Mutations in a minibinder against a DUF4440 domain-containing protein

The target was a DUF4440 domain-containing protein from Heligmosomidae.

Target sequence: METFYSSGNIDKLIEYYHPDAVSVDKGRNIAYGIQGIKQMYSKYFGAYGPTKFEVTDEKYQGTEDYLVLHCRCKMESKIQGAEDVRIVSIWKKHDGKWLVYHEEYSDAT

Starting binder sequence: GEVQKAHRTVYLPNPDDPDDPDDPDDPDNVDVFEVDAEFEDLGGGEISFKIKVKRIKKRPSGTLSEADLLQIAILVVITLLPAFLILRARRRR

The predicted pose of the binder on its target:
């Protein structure tokens, strides 16, 4: 049994992203590269209590150097209601490390 | 600042195996991770995070190293954080 810890700030979080990564909120917003994704994180962080996440229908595809995750994520807050999204995330192995290369979020319905 | 916490069990099934491609539900061919994450809004556009990943079950075979699998589990958690933030921003409109 193995345990791993990671901690830091937004600059540390960005280290998990490929330099050319793109994050897409389909039909709403696109963040290009590390700087765009950092701005997205900075703009959207806000104070809210815990929110329940439920991920289903996980499917992984890929090769030794690329992994693609498809999943569905339900988020529930008693005050804010429910959201249901589909996620496509592509991870690329770069210099011995797995990095987020592409993310896309769309309405599941 | 305010602290947000998430707990999640992550199931990482093996990619399709040419020798056994149609058994995605095989309970022995899955890594299982328990993940605890904390995110704190420090103000001024700064955040801090702490992520703990504990491997509960190890698949018997695979094309990925243990370090790769642990990093992938962490990336799954990190991918979910942007989804959470984006959905909250949509509600603020």

All structures were computed, and each outcome came from comparing predicted interfaces, so nothing here was measured.

The first mutant had isoleucine in place of Leu70, a residue of the binder's helix that made no steady contact with the target. Predicted affinity increased, and the mutant became the running best. Ile70 rested against target Phe4, which suggested that branching closer to the backbone brought nonpolar surface within reach of the ring.

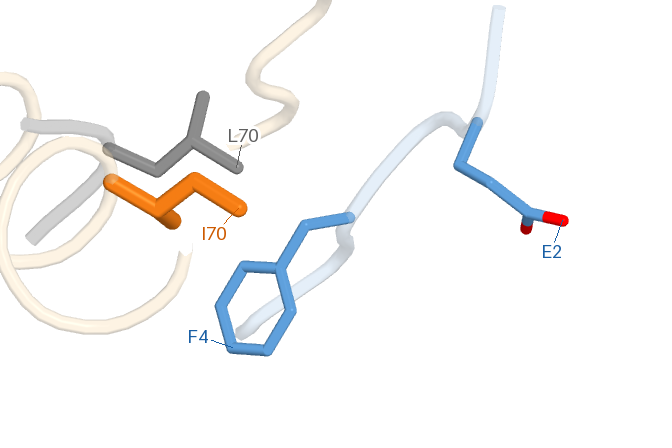
Isoleucine in place of Leu70 near target Glu2 and Phe4, with the old side chain gray, the new one orange and target residues blue. The close-ups each come from a single predicted structure, whose polar contacts are dashed; only those that persist from model to model count as bonds in the text.

Leucine was next put in place of Gln71, which lay against target Trp98 and hydrogen-bonded to its backbone. The modelled interaction got much weaker, and Gln71 was retained. The mutant could not be placed on the target with confidence. A leucine side chain cannot form hydrogen bonds, so the helix had probably lost a polar anchor.

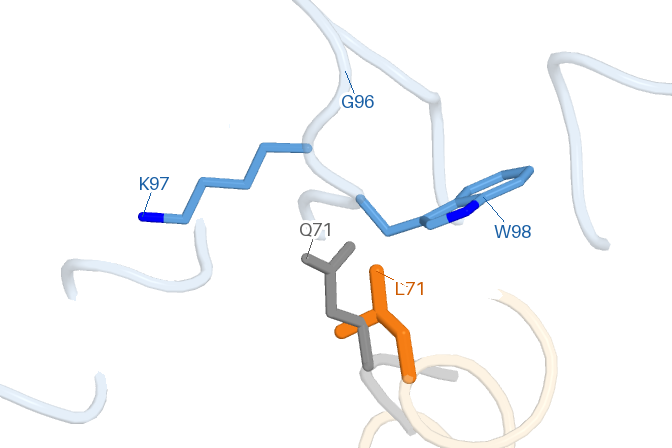
Leucine in place of Gln71, with target Gly96, Lys97 and Trp98.

On the binder's first strand, leucine went in place of Gln4, which touched target Phe45 and hydrogen-bonded to the backbone of target Gly49. This mutant was superior by the score and was carried forward. Leu4 only grazed target Phe45 and Thr51, while binder Ala83 gained contacts with target Cys73 and Ile87. A nonpolar side chain may have suited the aromatic surroundings, though such light contact explained little.

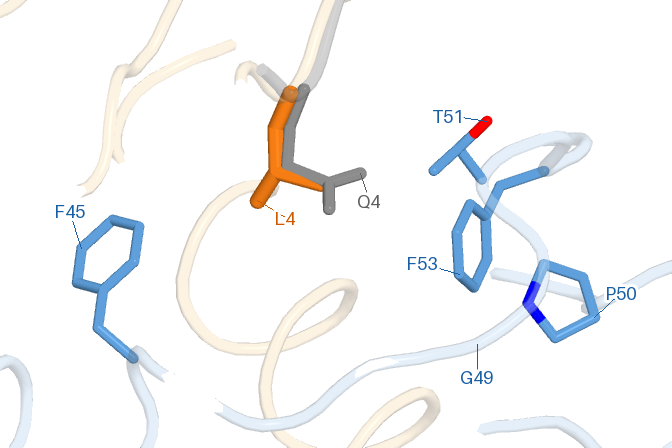
Leucine in place of Gln4, with target Phe45, Gly49, Thr51 and Phe53.

A double mutant in the helix had valine in place of Leu80, which touched target Val55, and glutamate in place of Arg88, which met target Phe53 and hydrogen-bonded to the backbone of target Ala47. The pair was predicted to destabilize the complex and was dropped. Val80 contacted target Phe53, Val55 and Cys73, and Glu88 lay against target Tyr48 and Met75. Glutamate's inability to donate the hydrogen bond was a plausible cause, but neither mutation was tested alone.

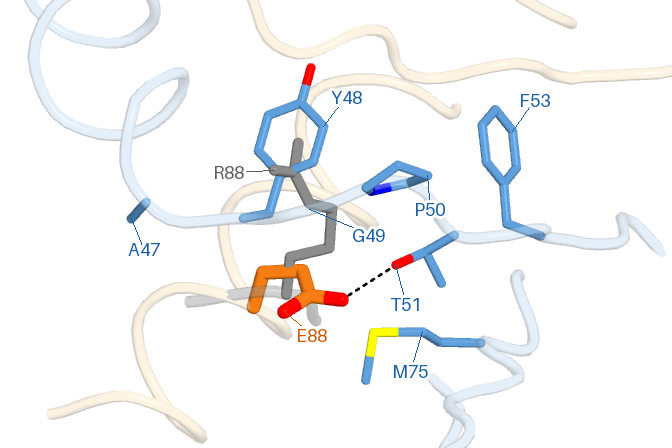
Glutamate in place of Arg88, with target Ala47, Tyr48, Phe53 and Met75.

Phenylalanine was tried in place of Arg8, a first-strand residue that leaned on target Val55 and formed a salt bridge with target Glu58. Predicted affinity decreased, so arginine stayed. Phe8 merely brushed target Phe53, apparently a poor exchange for the charge pair.

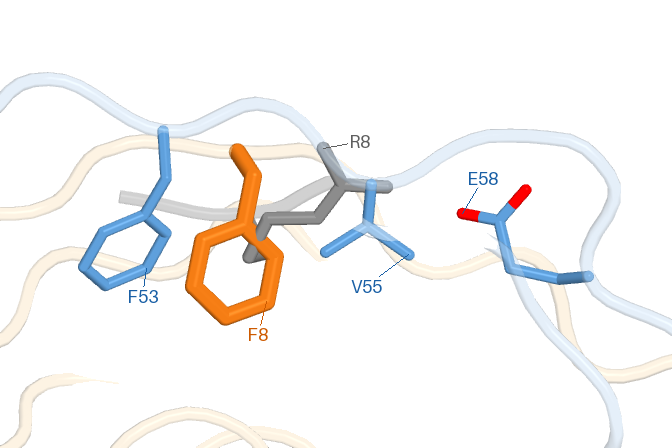
Phenylalanine in place of Arg8, with target Phe53, Val55 and Glu58.

Methionine in place of Arg8 altered the same partner of target Val55 and Glu58. The mutant was inferior by the score and was set aside. Met8 found no lasting contact, which suggested that a long, flexible side chain was not enough without the positive charge.

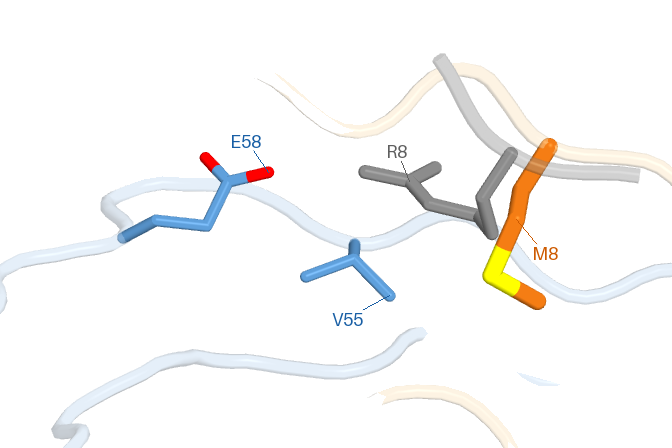
Methionine in place of Arg8, with target Val55 and Glu58.

In the helix, tyrosine went in place of Phe84, whose ring sat against target Phe53 and Cys73. Predicted affinity was essentially unchanged, and the running best kept phenylalanine. Tyr84 touched target Phe53 and Met75, so the site seemed to accept either ring while gaining nothing from the hydroxyl.

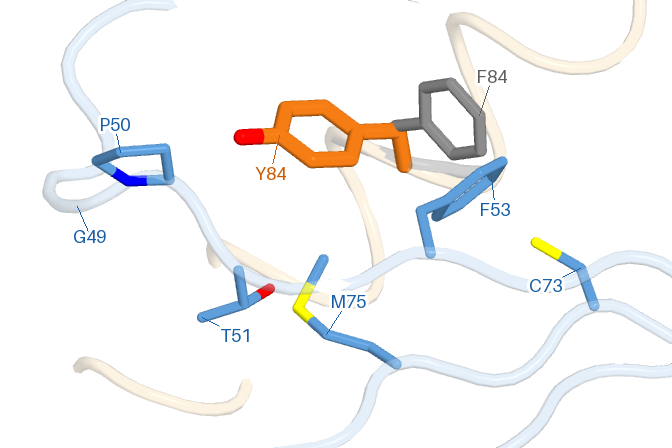
Tyrosine in place of Phe84, with target Phe53, Cys73 and Met75.

On the binder's second strand, glutamate was put in place of Asp41, which touched target Phe45. The modelled interaction stayed about as strong, and the mutation was not adopted. Glu41 kept the same charge and the same contact, presumably leaving its extra methylene with little to do.

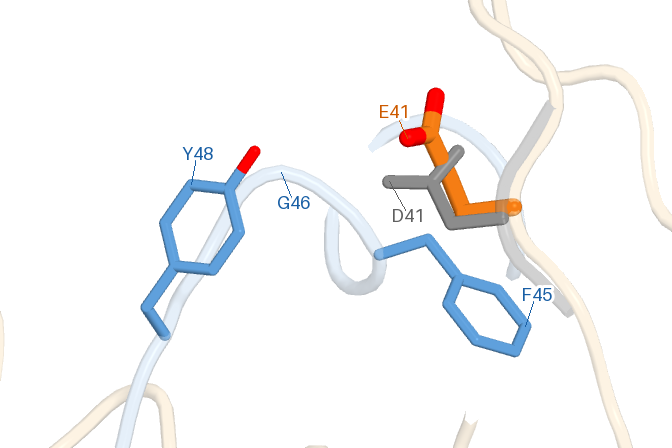
Glutamate in place of Asp41, with target Phe45, Gly46 and Tyr48.

The next mutant combined alanine in place of Ile78 with leucine in place of Phe84. Ile78 had nestled among target Leu13, Tyr16 and Tyr17, and Phe84 against target Phe53 and Cys73. Predicted affinity decreased sharply, and both mutations were discarded. Ala78 scarcely reached target Leu13, and Leu84 touched only target Met75. Both helix positions had lost aromatic partners, so poorer hydrophobic packing was the likely cause, although each mutation's share was unknown.

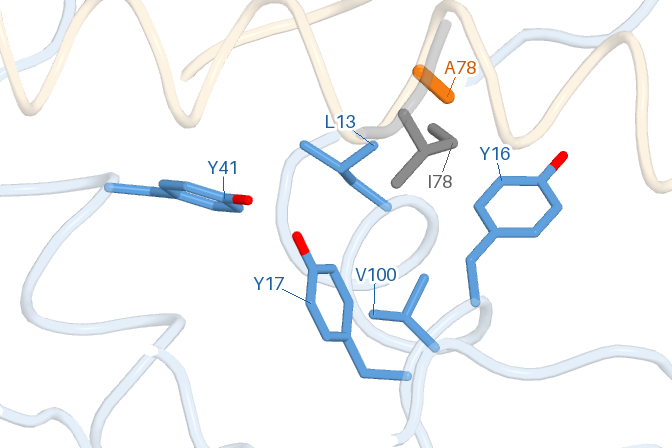
Alanine in place of Ile78, with target Leu13, Tyr16 and Tyr17.

Phenylalanine in place of Arg8 was then paired with valine in place of Leu12, changing the partner of target Val55 and Glu58 along with a first-strand residue that lightly touched target Tyr60. The modelled interaction got weaker, and the running best stood. Phe8 now settled against target Phe53, while Val12 had no steady contact. As with phenylalanine alone, the missing salt bridge could have accounted for the result, leaving the effect of Val12 unclear.

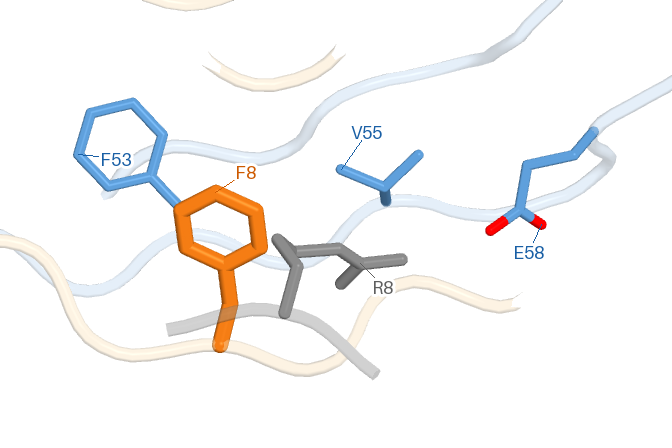
Phenylalanine in place of Arg8 in the double mutant, with target Phe53, Val55 and Glu58.

Another mutant had alanine in place of Arg8, beside target Val55 and Glu58, and valine in place of Ile51, a third-strand residue whose backbone hydrogen-bonded to that of target Ser6. It was far inferior by the score and was not kept. Ala8 made no steady contact, and Val51 lost the backbone bond and only skimmed target Phe4. The drop exceeded those of the other Arg8 mutants, hinting that disturbed strand pairing added to the loss of the salt bridge, though the mutations were not separated.

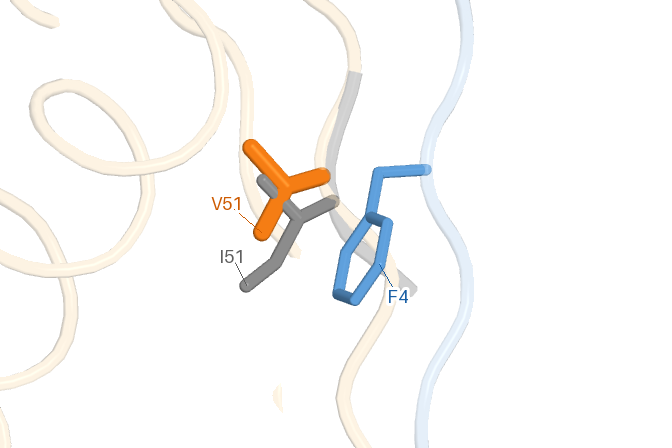
Valine in place of Ile51 near target Phe4, with the old binder laid onto the new pose.

Also on the third strand, glycine went in place of Phe49, which lay along target Ser6 to Asn9, touched target Lys12, Leu13 and Tyr16, and shared a backbone hydrogen bond with target Gly8. The mutation was predicted to destabilize the complex greatly, so Phe49 remained. Gly49 had only faint contact with target Phe4, Tyr5 and Ser6, and the backbone bond was gone. Glycine probably both emptied the space the ring had filled and loosened the strand.

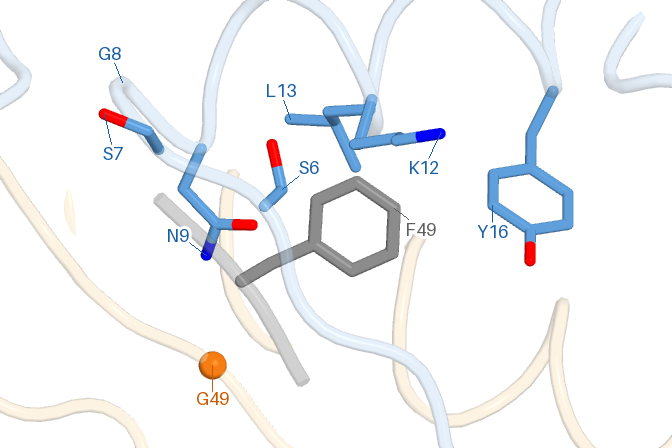
Glycine in place of Phe49, with target Ser6 to Asn9, Lys12, Leu13 and Tyr16.

Tyrosine in place of Phe84 was next combined with alanine in place of Leu87. Both old residues touched target Phe53 and Cys73, and Leu87 also reached target Met75, Glu83, Asp84 and Val85. Predicted affinity decreased, and neither mutation was carried forward from this mutant. Tyr84 hydrogen-bonded to the backbone of target Tyr48 and Gly49, Ala87 hardly touched target Glu83, and binder Arg88 lost its bond to target Ala47. Since tyrosine alone had been neutral, the cost seemed to come from shortening Leu87 in this setting, or from the combination.

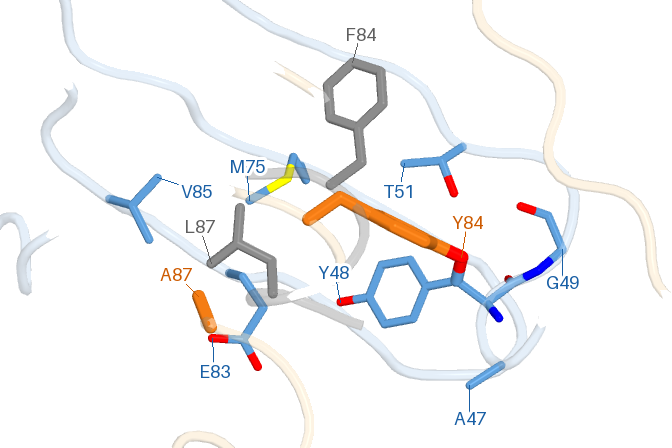
Alanine in place of Leu87 and tyrosine in place of Phe84, with target Tyr48, Gly49, Met75, Glu83 and Val85.

Back on the first strand, alanine was put in place of Leu4, which was in light contact with target Phe45 and Thr51. The modelled interaction got weaker, and leucine stayed. Ala4 had no steady target contact, implying that the reach of leucine mattered even though its contacts looked marginal.

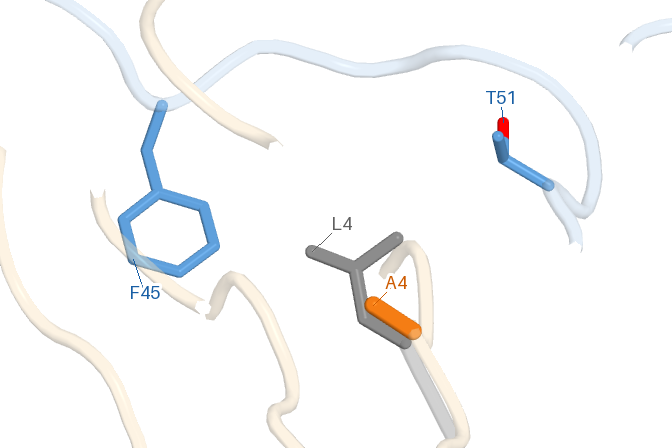
Alanine in place of Leu4, with target Phe45 and Thr51.

Leucine in place of Ala6 came together with methionine in place of Pro82. Ala6, on the first strand, had no steady contact, while Pro82, within the helix, touched target Met40, Tyr41 and Tyr105. The pair was predicted to stabilize the complex and joined the running best. Leu6 reached target Phe53, and Met82 kept the partners of the proline. The new nonpolar contact may have helped, as may restoring a backbone amide hydrogen to the helix, but neither mutation could be credited alone. Binder Leu87 meanwhile lost contact with target Phe53 and Cys73.

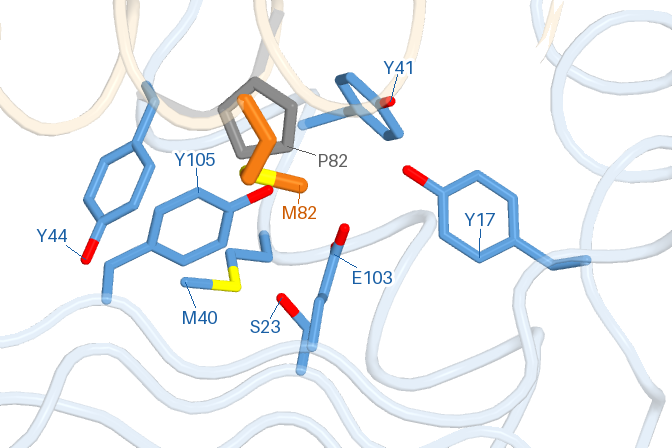
Methionine in place of Pro82, with target Met40, Tyr41 and Tyr105.

On this background, alanine was tried alone in place of Leu87, which now touched target Met75, Glu83, Asp84 and Val85. Predicted affinity increased, making this the running best. Ala87 still met target Met75 and Glu83, and binder Leu4 settled against target Phe45 and Phe53. Leucine may have become dispensable once it had lost some partners, with a smaller residue letting the binder seat differently. The earlier Ala87 mutant had carried Tyr84 and lacked Leu6 and Met82, so the effect appeared to depend on context.

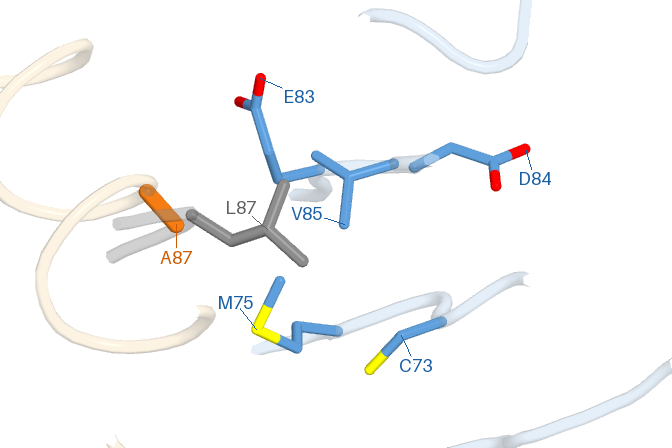
Alanine in place of Leu87, with target Met75, Glu83, Asp84 and Val85.

Isoleucine went in place of Lys5, a first-strand residue that just brushed target Phe53. The mutant was about level by the score, and lysine was retained. Ile5 made no steady contact, consistent with a side chain that contributed little to the interface.

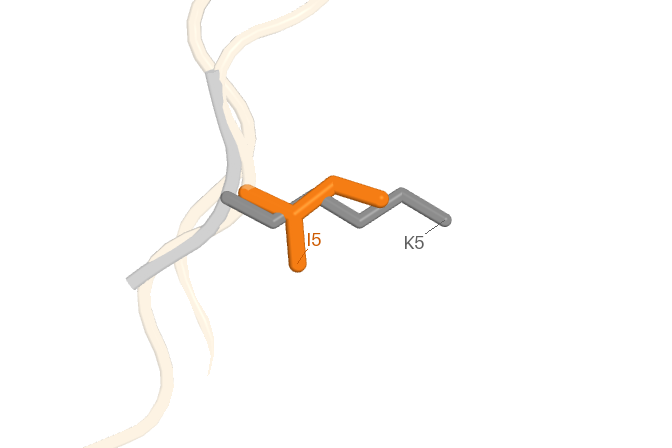
Isoleucine in place of Lys5, with no target residue close enough to be drawn.

The best design overall was the mutant carrying Leu4, Leu6, Ile70, Met82 and Ala87. It was far superior to the starting binder by the score, and its interface was predicted with confidence.

Final binder sequence: GEVLKLHRTVYLPNPDDPDDPDDPDDPDNVDVFEVDAEFEDLGGGEISFKIKVKRIKKRPSGTLSEADLIQIAILVVITLLMAFLIARARRRR

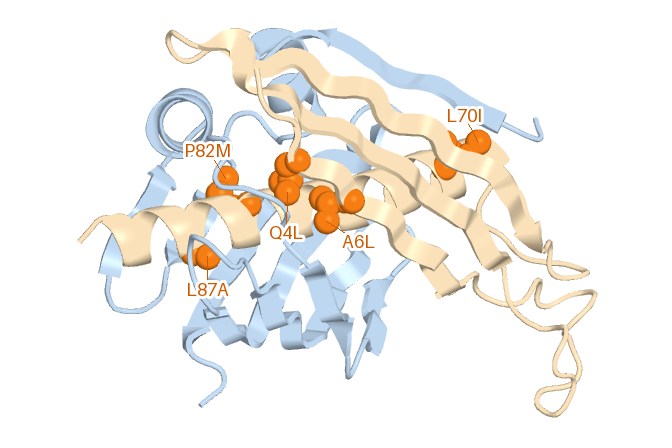
The whole final complex, with the target pale blue, the binder pale orange and the side chains that differ from the start as orange spheres.

Taken together, the predictions favored a largely nonpolar helix laid against the target's aromatic residues. In the best design, binder Ile70 met target Phe4, Ile78 met target Tyr16 and Tyr17, Met82 met target Met40, Tyr41 and Tyr105, and Phe84 met target Phe53, where tyrosine had earlier done about as well. On the binder's strands, they favored leucines at positions 4 and 6 near target Phe45 and Phe53, a large ring at position 49, and backbone pairing with target Glu2 to Gly8. Leu6 and Met82 were supported only as a pair, and a small residue at position 87 only alongside that pair.

The predictions also favored two polar anchors, a positive side chain at binder position 8 facing target Glu58 and a hydrogen-bonding one at position 71 facing the backbone of target Trp98. They argued against making either anchor nonpolar, stripping the ring from position 49, shrinking positions 78 and 84 together, or combining valine at 80 with glutamate at 88.